Student: The target is UPF0235 protein Pcar_0617 from Syntrophotalea carbinolica. The site of interest spans strands, helices and loops, and the binder is a nanobody.

The target sequence is: MAECLSQTDKGVVLSVHVQPRASRNELAGLQGESLKIRLTSPPVEGAANKLCREFLAKLLGVAKSRVTLVSGDKSRHKRLLIEGVTLDEVRNKLL

The starting binder is: EVQLVESGGGLVQAGGSLRLSCAASGFSFSNSLMGWYRQAPGKQRVVVASINFLDSAKYSNSVKGRFTISRDNAKNTVYLQMNSLKPEDTAVYYCAKITIYIDDPYTLEPDYWGQGTQVTVSS

Predicted starting complex, target first:
Amino acid sequence: MAECLSQTDKGVVLSVHVQPRASRNELAGLQGESLKIRLTSPPVEGAANKLCREFLAKLLGVAKSRVTLVSGDKSRHKRLLIEGVTLDEVRNKLL
Amino acid sequence: EVQLVESGGGLVQAGGSLRLSCAASGFSFSNSLMGWYRQAPGKQRVVVASINFLDSAKYSNSVKGRFTISRDNAKNTVYLQMNSLKPEDTAVYYCAKITIYIDDPYTLEPDYWGQGTQVTVSS
């Protein structure tokens, strides 16, 4: 069972860990309780948050408004709520 | 340097089975999206199956129910179990490592390929 995903009443919460200074913005797999995402620049609060929301919305085929940062605005550890999806849908589409 | 080395190909009669193996090195295998592709003579190389780092698998419609992709992270190896083989399955089979790019997540093109292993299914 993927520890980075949890089902809630509102949807699925995804835990993310941002690794800065990568060669390209890429999905880097799992580390423990987080999905690793590499970014080309240091994680700046707004830019990293926007990129995470846009990535997940595009990948899951949902409106960006359905992807909400629920914690970690200024942290490498971020949690995002994705409304209108099931745990299985996220697992299958992320991966 | 990333290396992918396929094995297990060969000649088999229709209805038979083969198991392909792909030994991987030079990258973090357990965190990678891996796939099997095939290329029939005169055709484009197309995806057969993929498996993510959560062991969730996807299959092309032509192989669903007959082929099974799996991985063994302890051995850095991805497998393709091919059952109920048909002459249409004749192709060179390639192991592939696929990176998901966040700014282009729908373009799932492999970064690296193995050398390929020939599978020939006779009638």
């Amino acid at each position: 069972m993927a520890e980075c995903l949890s089902q809630t009443d509102k949807g699925v919460v995804l835990s993310v860990h941002v690794q800065p200074r990568a060669s390209r913005n890429e999905l880097a797999g799992l580390q423990g309780e987080s999905l690793k995402i590499r970014l080309t620049s240091p994680p700046v609060e707004g830019a990293a948050n926007k990129l995470c929301r846009e990535f997940l919305a595009k990948l899951l085929g949902v409106a960006k408004s359905r992807v909400t940062l629920v914690s970690g605005d200024k942290s490498r550890h971020k949690r995002l709520l994705i409304e209108g999806v099931t745990l299985d849908e996220v697992r299958n589409k992320l991966l | 340097e990333v290396q992918l080395v396929e094995s297990g190909g060969g000649l088999v009669q229709a209805g038979g089975s083969l198991r392909l193996s792909c030994a991987a090195s030079g990258f973090s295998f357990s965190n990678s999206l891996m796939g099997w592709y095939r290329q029939a003579p005169g055709k484009q190389r197309v995806v057969v199956a993929s498996i993510n780092f959560l062991d969730s698998a996807k299959y092309s419609n032509s192989v669903k129910g007959r082929f099974t992709i799996s991985r063994d992270n302890a051995k850095n190896t991805v497998y393709l179990q091919m059952n109920s083989l048909k002459p249409e399955d004749t192709a060179v089979y390639y192991c592939a490592k696929i990176t998901i790019y966040i700014d282009d997540p729908y373009t799932l093109e492999p970064d690296y390929w193995g050398q390929g292993t020939q599978v020939t299914v006779s009638s």

Tutor: Every structure and outcome here is a computed prediction, not a measurement. Numbering runs sequentially along each chain, without an antibody scheme. Each step edits the baseline, the best binder so far.

Student: The first step is N52Y+I100L+I102R, in CDR2 and CDR3. The starting binder has no reliable pose, so its contacts are unknown. What outcome would you anticipate?

Tutor: Essentially no predicted change, so the baseline stays. The added ring and positive charge leave the pose unresolved.

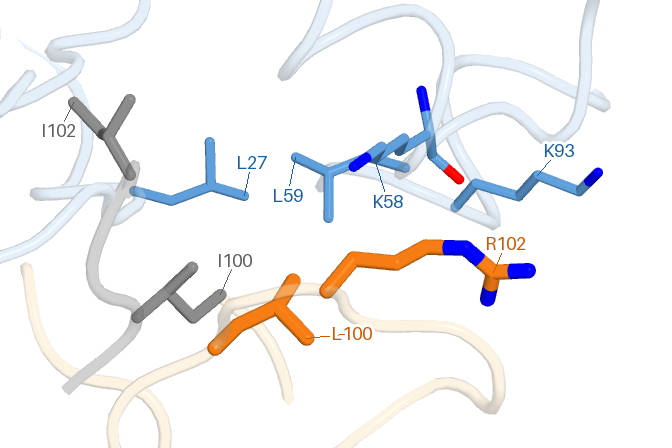
I102R and I100L near target L27, K58, L59 and K93, with the old binder overlaid on the new pose, old side chains gray, new ones orange and target residues blue. Throughout, dashed lines are the polar contacts of just the one model drawn; only those that persist from model to model count as bonds in the text.

Student: How would you tag L54I+S56H+Y101Q, in the same loops: better, worse or tie?

Tutor: Worse, by prediction. CDR3 gives up an aromatic ring, but without a dependable pose, contacts cannot explain the decline.

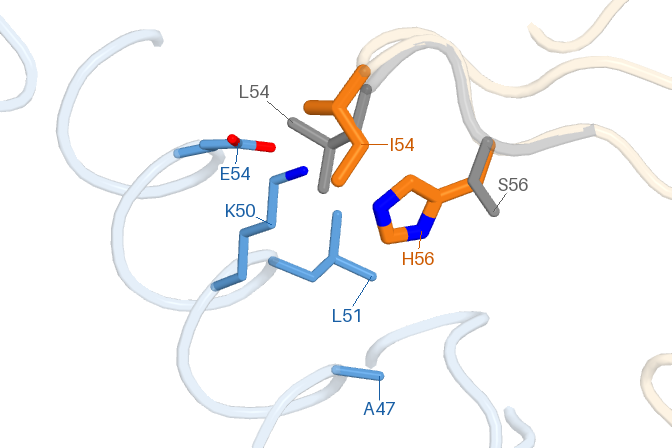
L54I and S56H, overlaid near target K50, L51 and E54.

Student: N31W+N52W replaces small amides in CDR1 and CDR2. Is it expected to enhance affinity, reduce it or be neutral?

Tutor: It is predicted to reduce it. Tryptophans offer broad nonpolar faces, yet no clear docking emerges.

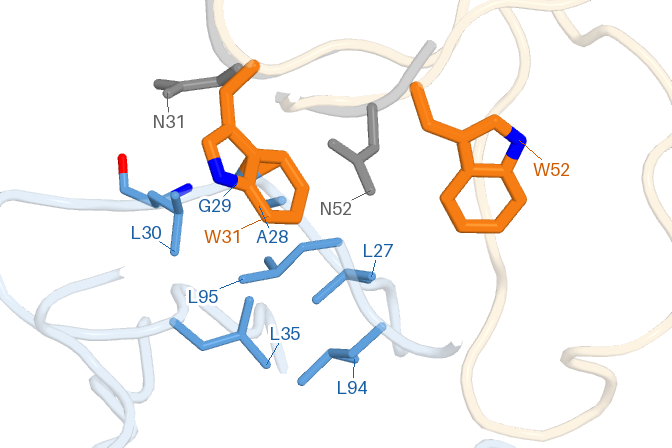
N31W and N52W near target L27, L30, L35 and L95.

Student: Would S28T+I102L+D103G, in CDR1 and CDR3, be a step backward?

Tutor: Probably, according to the prediction. Glycine removes a charge and may loosen CDR3, though the pose is too uncertain to say.

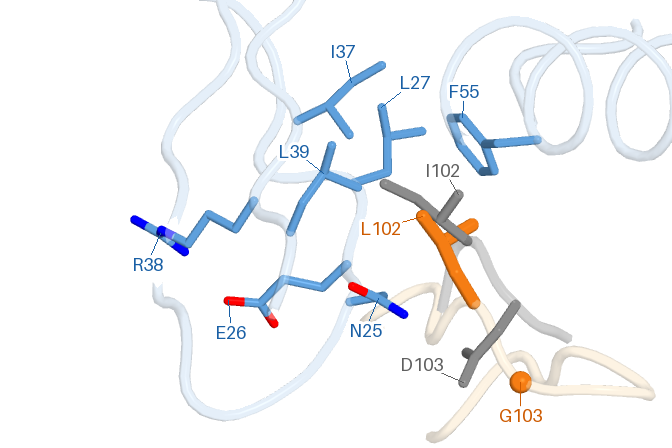
I102L and D103G near target N25, E26, L27 and F55.

Student: With D55G+Y101G+P105D, in CDR2 and CDR3, does the binder become less sticky?

Tutor: Yes, less sticky as modelled, and still unplaced. Adding glycines and removing a proline could make the loops costlier to order.

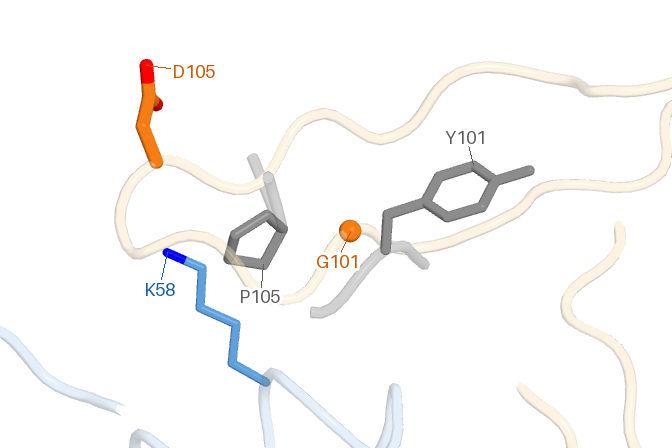
P105D and Y101G, overlaid with target K58 in view.

Student: If N31M+L54W+K58Q, in CDR1 and CDR2, were the only difference from the baseline, would binding remain the same?

Tutor: No, it is predicted to decrease, with no trustworthy contacts to explain why. The starting binder remains the baseline.

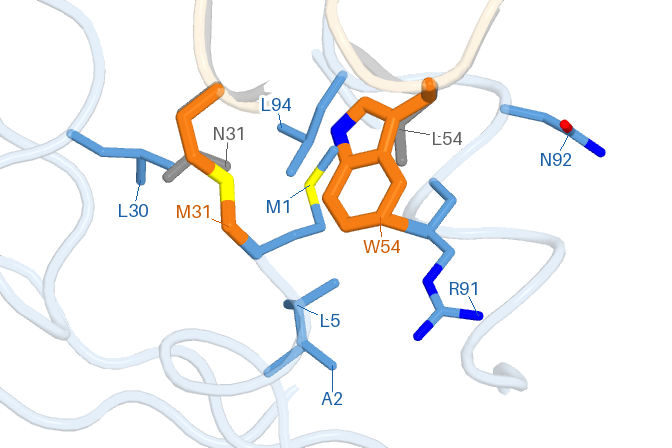
L54W and N31M, overlaid near target L5, L30, R91 and L94.

Student: What would you anticipate from L54F+T99I+I102L, in CDR2 and CDR3?

Tutor: A predicted improvement, and this becomes the baseline. A defined pose appears, with binder F54 against target C4, L5, R91 and L94, and binder I99 against target E26. Binder L102 makes a backbone-to-backbone hydrogen bond with target N25 and touches N25, E26, L27, L51 and F55. Both loops seem to find nonpolar anchorage, though no edit earns sole credit. I102L also appears in an earlier probable decline.

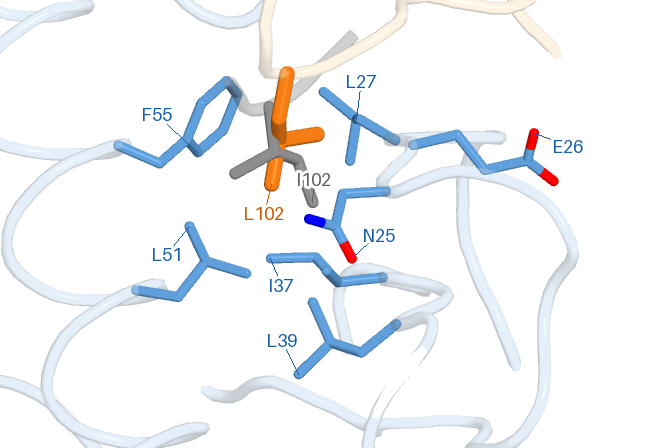
I102L near target N25, E26, L27, L51 and F55.

Student: Next is N52Y+K97W+Y101W. Binder N52 hydrogen-bonds to the backbone of target R91 and touches L95. Binder K97 has no steady partner, and Y101 lies against target R24 and E26. Better, worse or tie?

Tutor: Far worse in the prediction, and the pose is lost. Tyrosine may be too large for the amide's place, but all three edits add bulk.

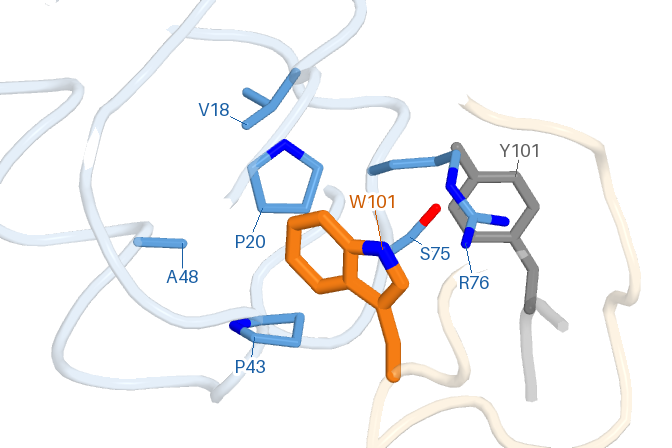
Y101W, overlaid near target V18, P20, P43 and R76.

Student: How would you categorise F53S+L102F+D103Q? Binder F53 covers target G29, L30 and L35, binder L102 sits by target N25 and F55, and binder D103 forms a salt bridge with target R24.

Tutor: Strongly affinity-reducing, as computed, with no settled pose. Serine cannot cover leucines as a ring does, a plausible cause, although the CDR3 edits may contribute.

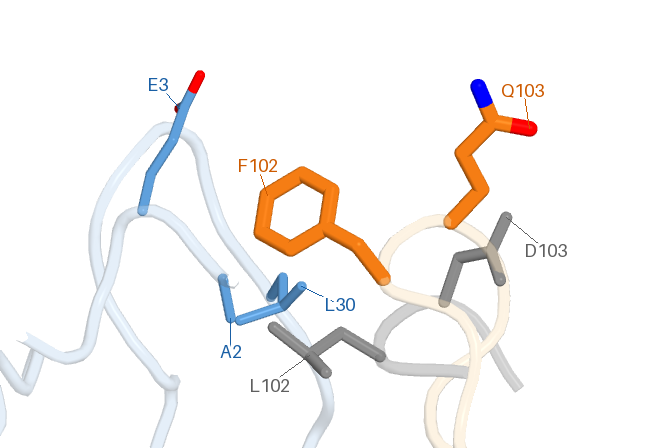
L102F and D103Q, overlaid near target A2, E3 and L30.

Student: Would F54V+K97I be a step backward? Binder F54 rests on target C4, L5, R91 and L94, while binder K97 lacks a regular contact.

Tutor: Yes, predicted binding worsens greatly and the placement becomes uncertain. Valine may be too short for that patch, or K97 may support the loop's shape.

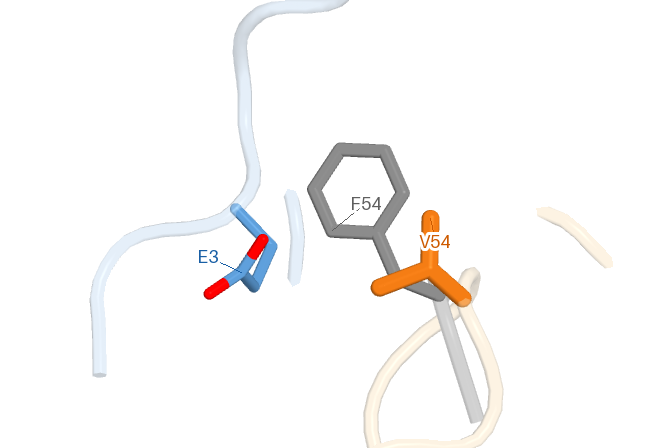
F54V, overlaid near target E3.

Student: Does L33M+D103L make the binder less sticky? L33, in CDR1, touches target L95, and binder D103 pairs with target R24.

Tutor: Yes, less sticky by prediction, with no clear pose. Leucine cannot form the salt bridge and methionine may fit less neatly, but their effects cannot be separated.

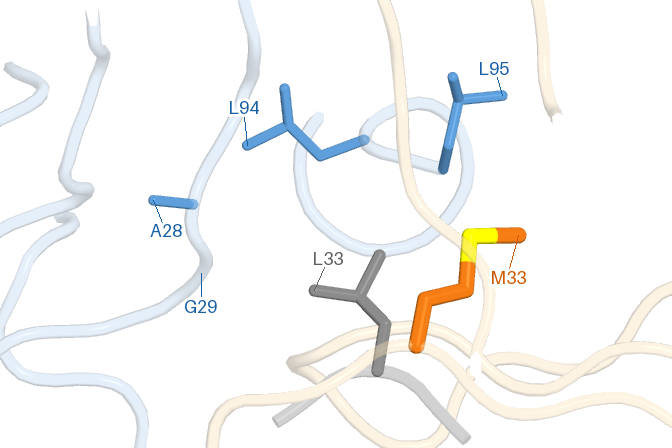
L33M near target A28, G29, L94 and L95.

Student: Would binding stay the same with I51T+N52I+K58Q? Binder I51 has no steady contact, N52 bonds to target R91, and binder K58 hydrogen-bonds to the backbone of target N92 and L95.

Tutor: No, it is expected to fall sharply, and the pose dissolves. Isoleucine's side chain cannot hydrogen-bond and glutamine lacks lysine's charge, so CDR2 may lose its hold on the target's C-terminal end.

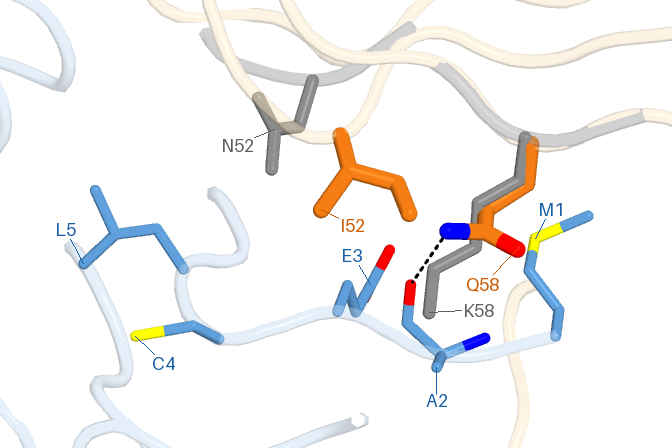
N52I and K58Q, overlaid near target M1 through L5.

Student: What do you anticipate for L33K+N52I+I100H? All three old residues touch target L95. Binder I100 also meets target L27, and their backbones hydrogen-bond.

Tutor: A large predicted decline, without a credible pose. Lysine and histidine likely suit those leucines poorly, and the amide at 52 is gone again.

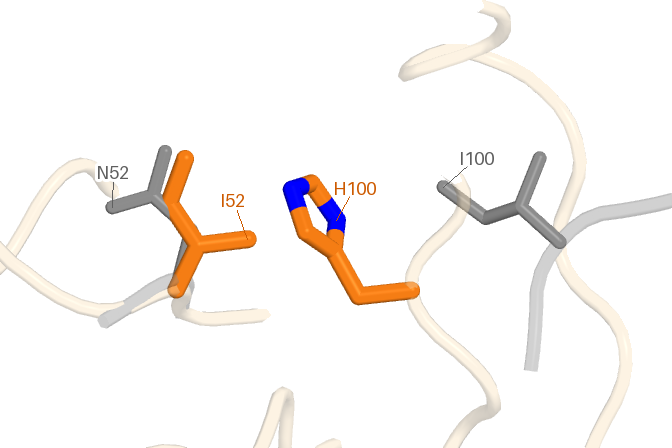
I100H and N52I overlaid, with no target residue near enough to draw.

Student: Now F54Y+L102W+D104W. Binder F54 sits by target L5 and L94, binder L102 by target L27 and F55, and binder D104 has no steady partner. Better, worse or tie?

Tutor: Worse, as predicted, despite a defined pose. Binder Y54 hydrogen-bonds to target E3 and the C4 backbone but leaves L94. Binder W102 keeps its backbone bond and reaches target L59 and L95, while W104 meets target K58 and L59. Binder L33 gains target L27, and E109 pairs with target R24. However, binder K58 loses target N92 and I100 loses its packing against target L27. The larger rings may disturb the existing fit.

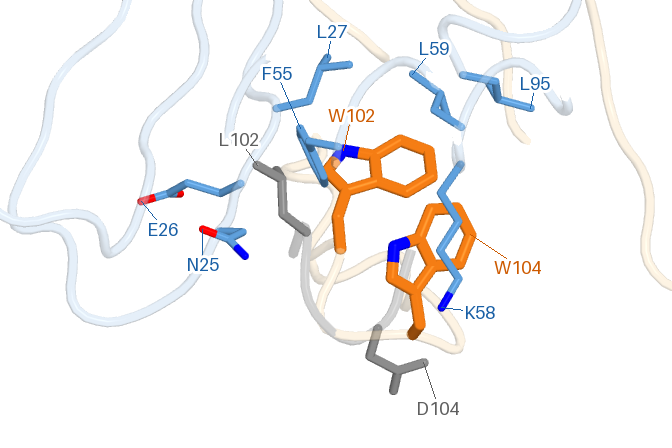
L102W and D104W near target N25, F55, K58 and L59.

Student: How would you categorise N31K+Y106W? Binder N31 touches target L30, and Y106, in CDR3, touches target K58.

Tutor: About affinity-neutral in the prediction, so neither is kept. Binder K31 hydrogen-bonds to the backbone of target L30 and G32, and W106 spreads over target F55, K58 and L59. Binder D104 and E109 gain salt bridges to target K58 and R24. The extra contacts bring no evident benefit, perhaps because shedding water offsets them.

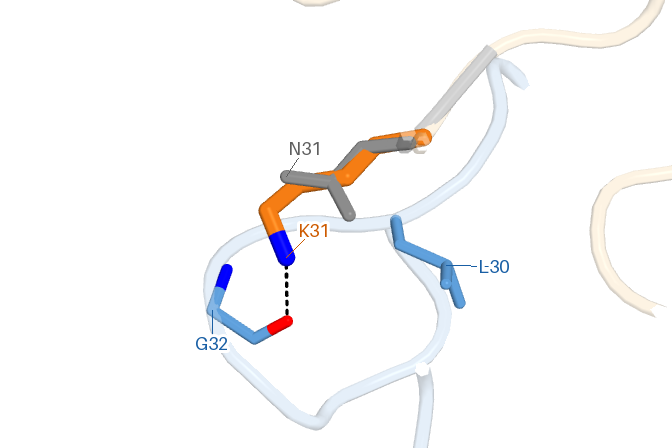
N31K near target L30 and G32.

Student: Would I99V+Y101L be a step backward? Both old residues touch target E26, and Y101 also touches target R24.

Tutor: No, a large predicted step forward, and the new baseline. Binder V99 meets target E26 and A28, while L101 keeps only target R24. Binder Y106 gains target L59 and a hydrogen bond to the F55 backbone. Binder E109 replaces D103 as the salt-bridge partner of R24, and binder K58 loses its bond to target N92. Smaller side chains may let CDR3 settle better along the target strand, though neither edit is isolated.

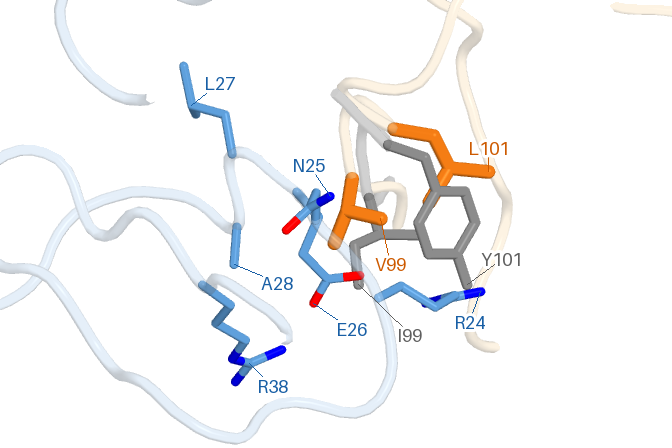
I99V and Y101L near target R24, E26 and A28.

Student: Does A57T+I100V+D103P make it less sticky? A57, in CDR2, grazes target L95. Binder I100 bonds to the target L27 backbone and touches L95, and binder D103 just brushes target N25.

Tutor: Yes, far less sticky as computed. V100 keeps both contacts, T57 has no steady partner, and P103 meets target L51 and E54. CDR2 gains hydrogen bonds, but binder F53 loses target L27, binder K58 loses its packing against target L95, and Y106 loses its bond to target F55. Proline may bend CDR3 unfavorably, or valine may underfill its place.

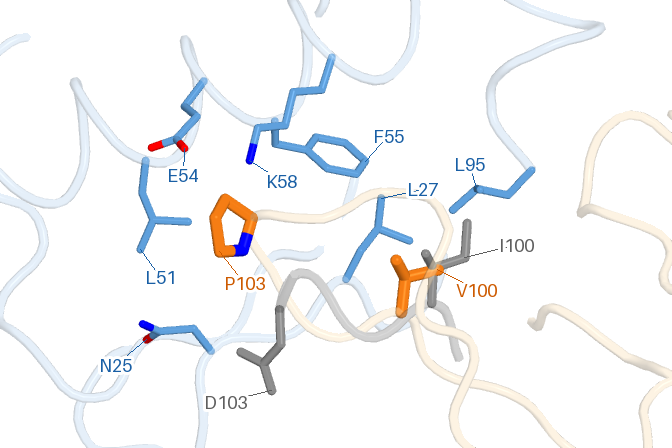
I100V and D103P near target L27, L51, E54 and L95.

Student: With N31G+A57T+D111E, would binding remain the same? Binder N31 now touches target L30 and shares a backbone hydrogen bond with it, and A57 grazes target L95. D111, in CDR3, pairs with target R24 but lies near the like-charged E26.

Tutor: No, it is predicted to increase slightly, so all three are kept. G31 retains the backbone bond, and T57 still only skims L95. E111 pairs with target R38, though it stays near E26. Binder S56 gains a bond to the target R91 backbone, while I100 and E109 add packing against target L94 and R24, respectively. Glutamate's longer reach may help, but its share is unknown.

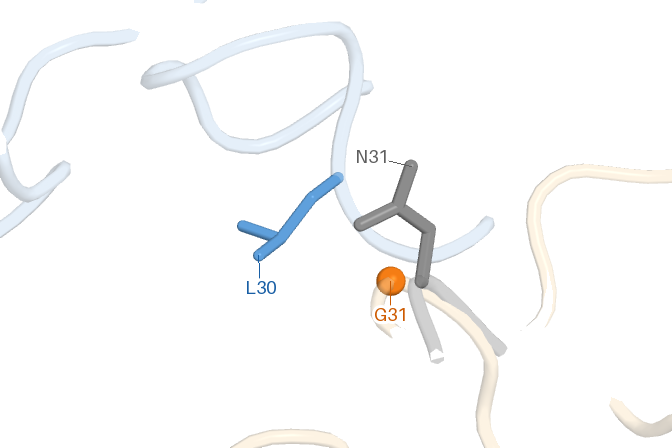
N31G beside target L30.

Student: Which design comes out best overall?

Tutor: That baseline, predicted to be far better than the start. It carries N31G+L54F+A57T+T99V+Y101L+I102L+D111E and reads: EVQLVESGGGLVQAGGSLRLSCAASGFSFSGSLMGWYRQAPGKQRVVVASINFFDSTKYSNSVKGRFTISRDNAKNTVYLQMNSLKPEDTAVYYCAKIVILLDDPYTLEPEYWGQGTQVTVSS

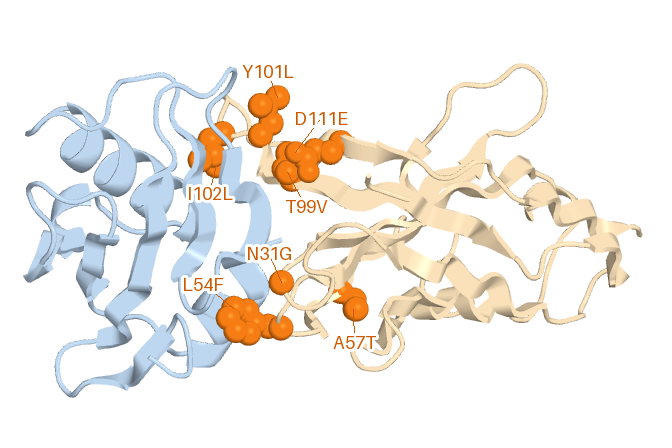
The whole final complex, with the target pale blue, the binder pale orange and side chains that differ from the start as orange spheres.

Student: What does this target want from a binder?

Tutor: The predictions favor a CDR3 whose backbone pairs with target L27 and N25 through binder I100 and L102, with modest aliphatic side chains from 99 to 102. Around that stretch, binder Y106 lies on the helix bearing target F55 and L59, and acidic D104, E109 and E111 meet target K58, R24 and R38, respectively.

In CDR2 they favor phenylalanines at 53 and 54 against the target's leucine-rich surface, with polar N52, S56 and K58 bonding to its C-terminal backbone. In CDR1, L33 covers target L95, and position 31 needs no side chain to bond with target L30.

Because the edits come in groups, the cautions are inferences. The predictions disfavor combinations that remove the CDR2 rings, replace N52 with a large or nonpolar residue, put polar groups at 33 and 100, or place proline at 103. Tryptophans never accompany a predicted gain here, so fit appears to matter more than bulk.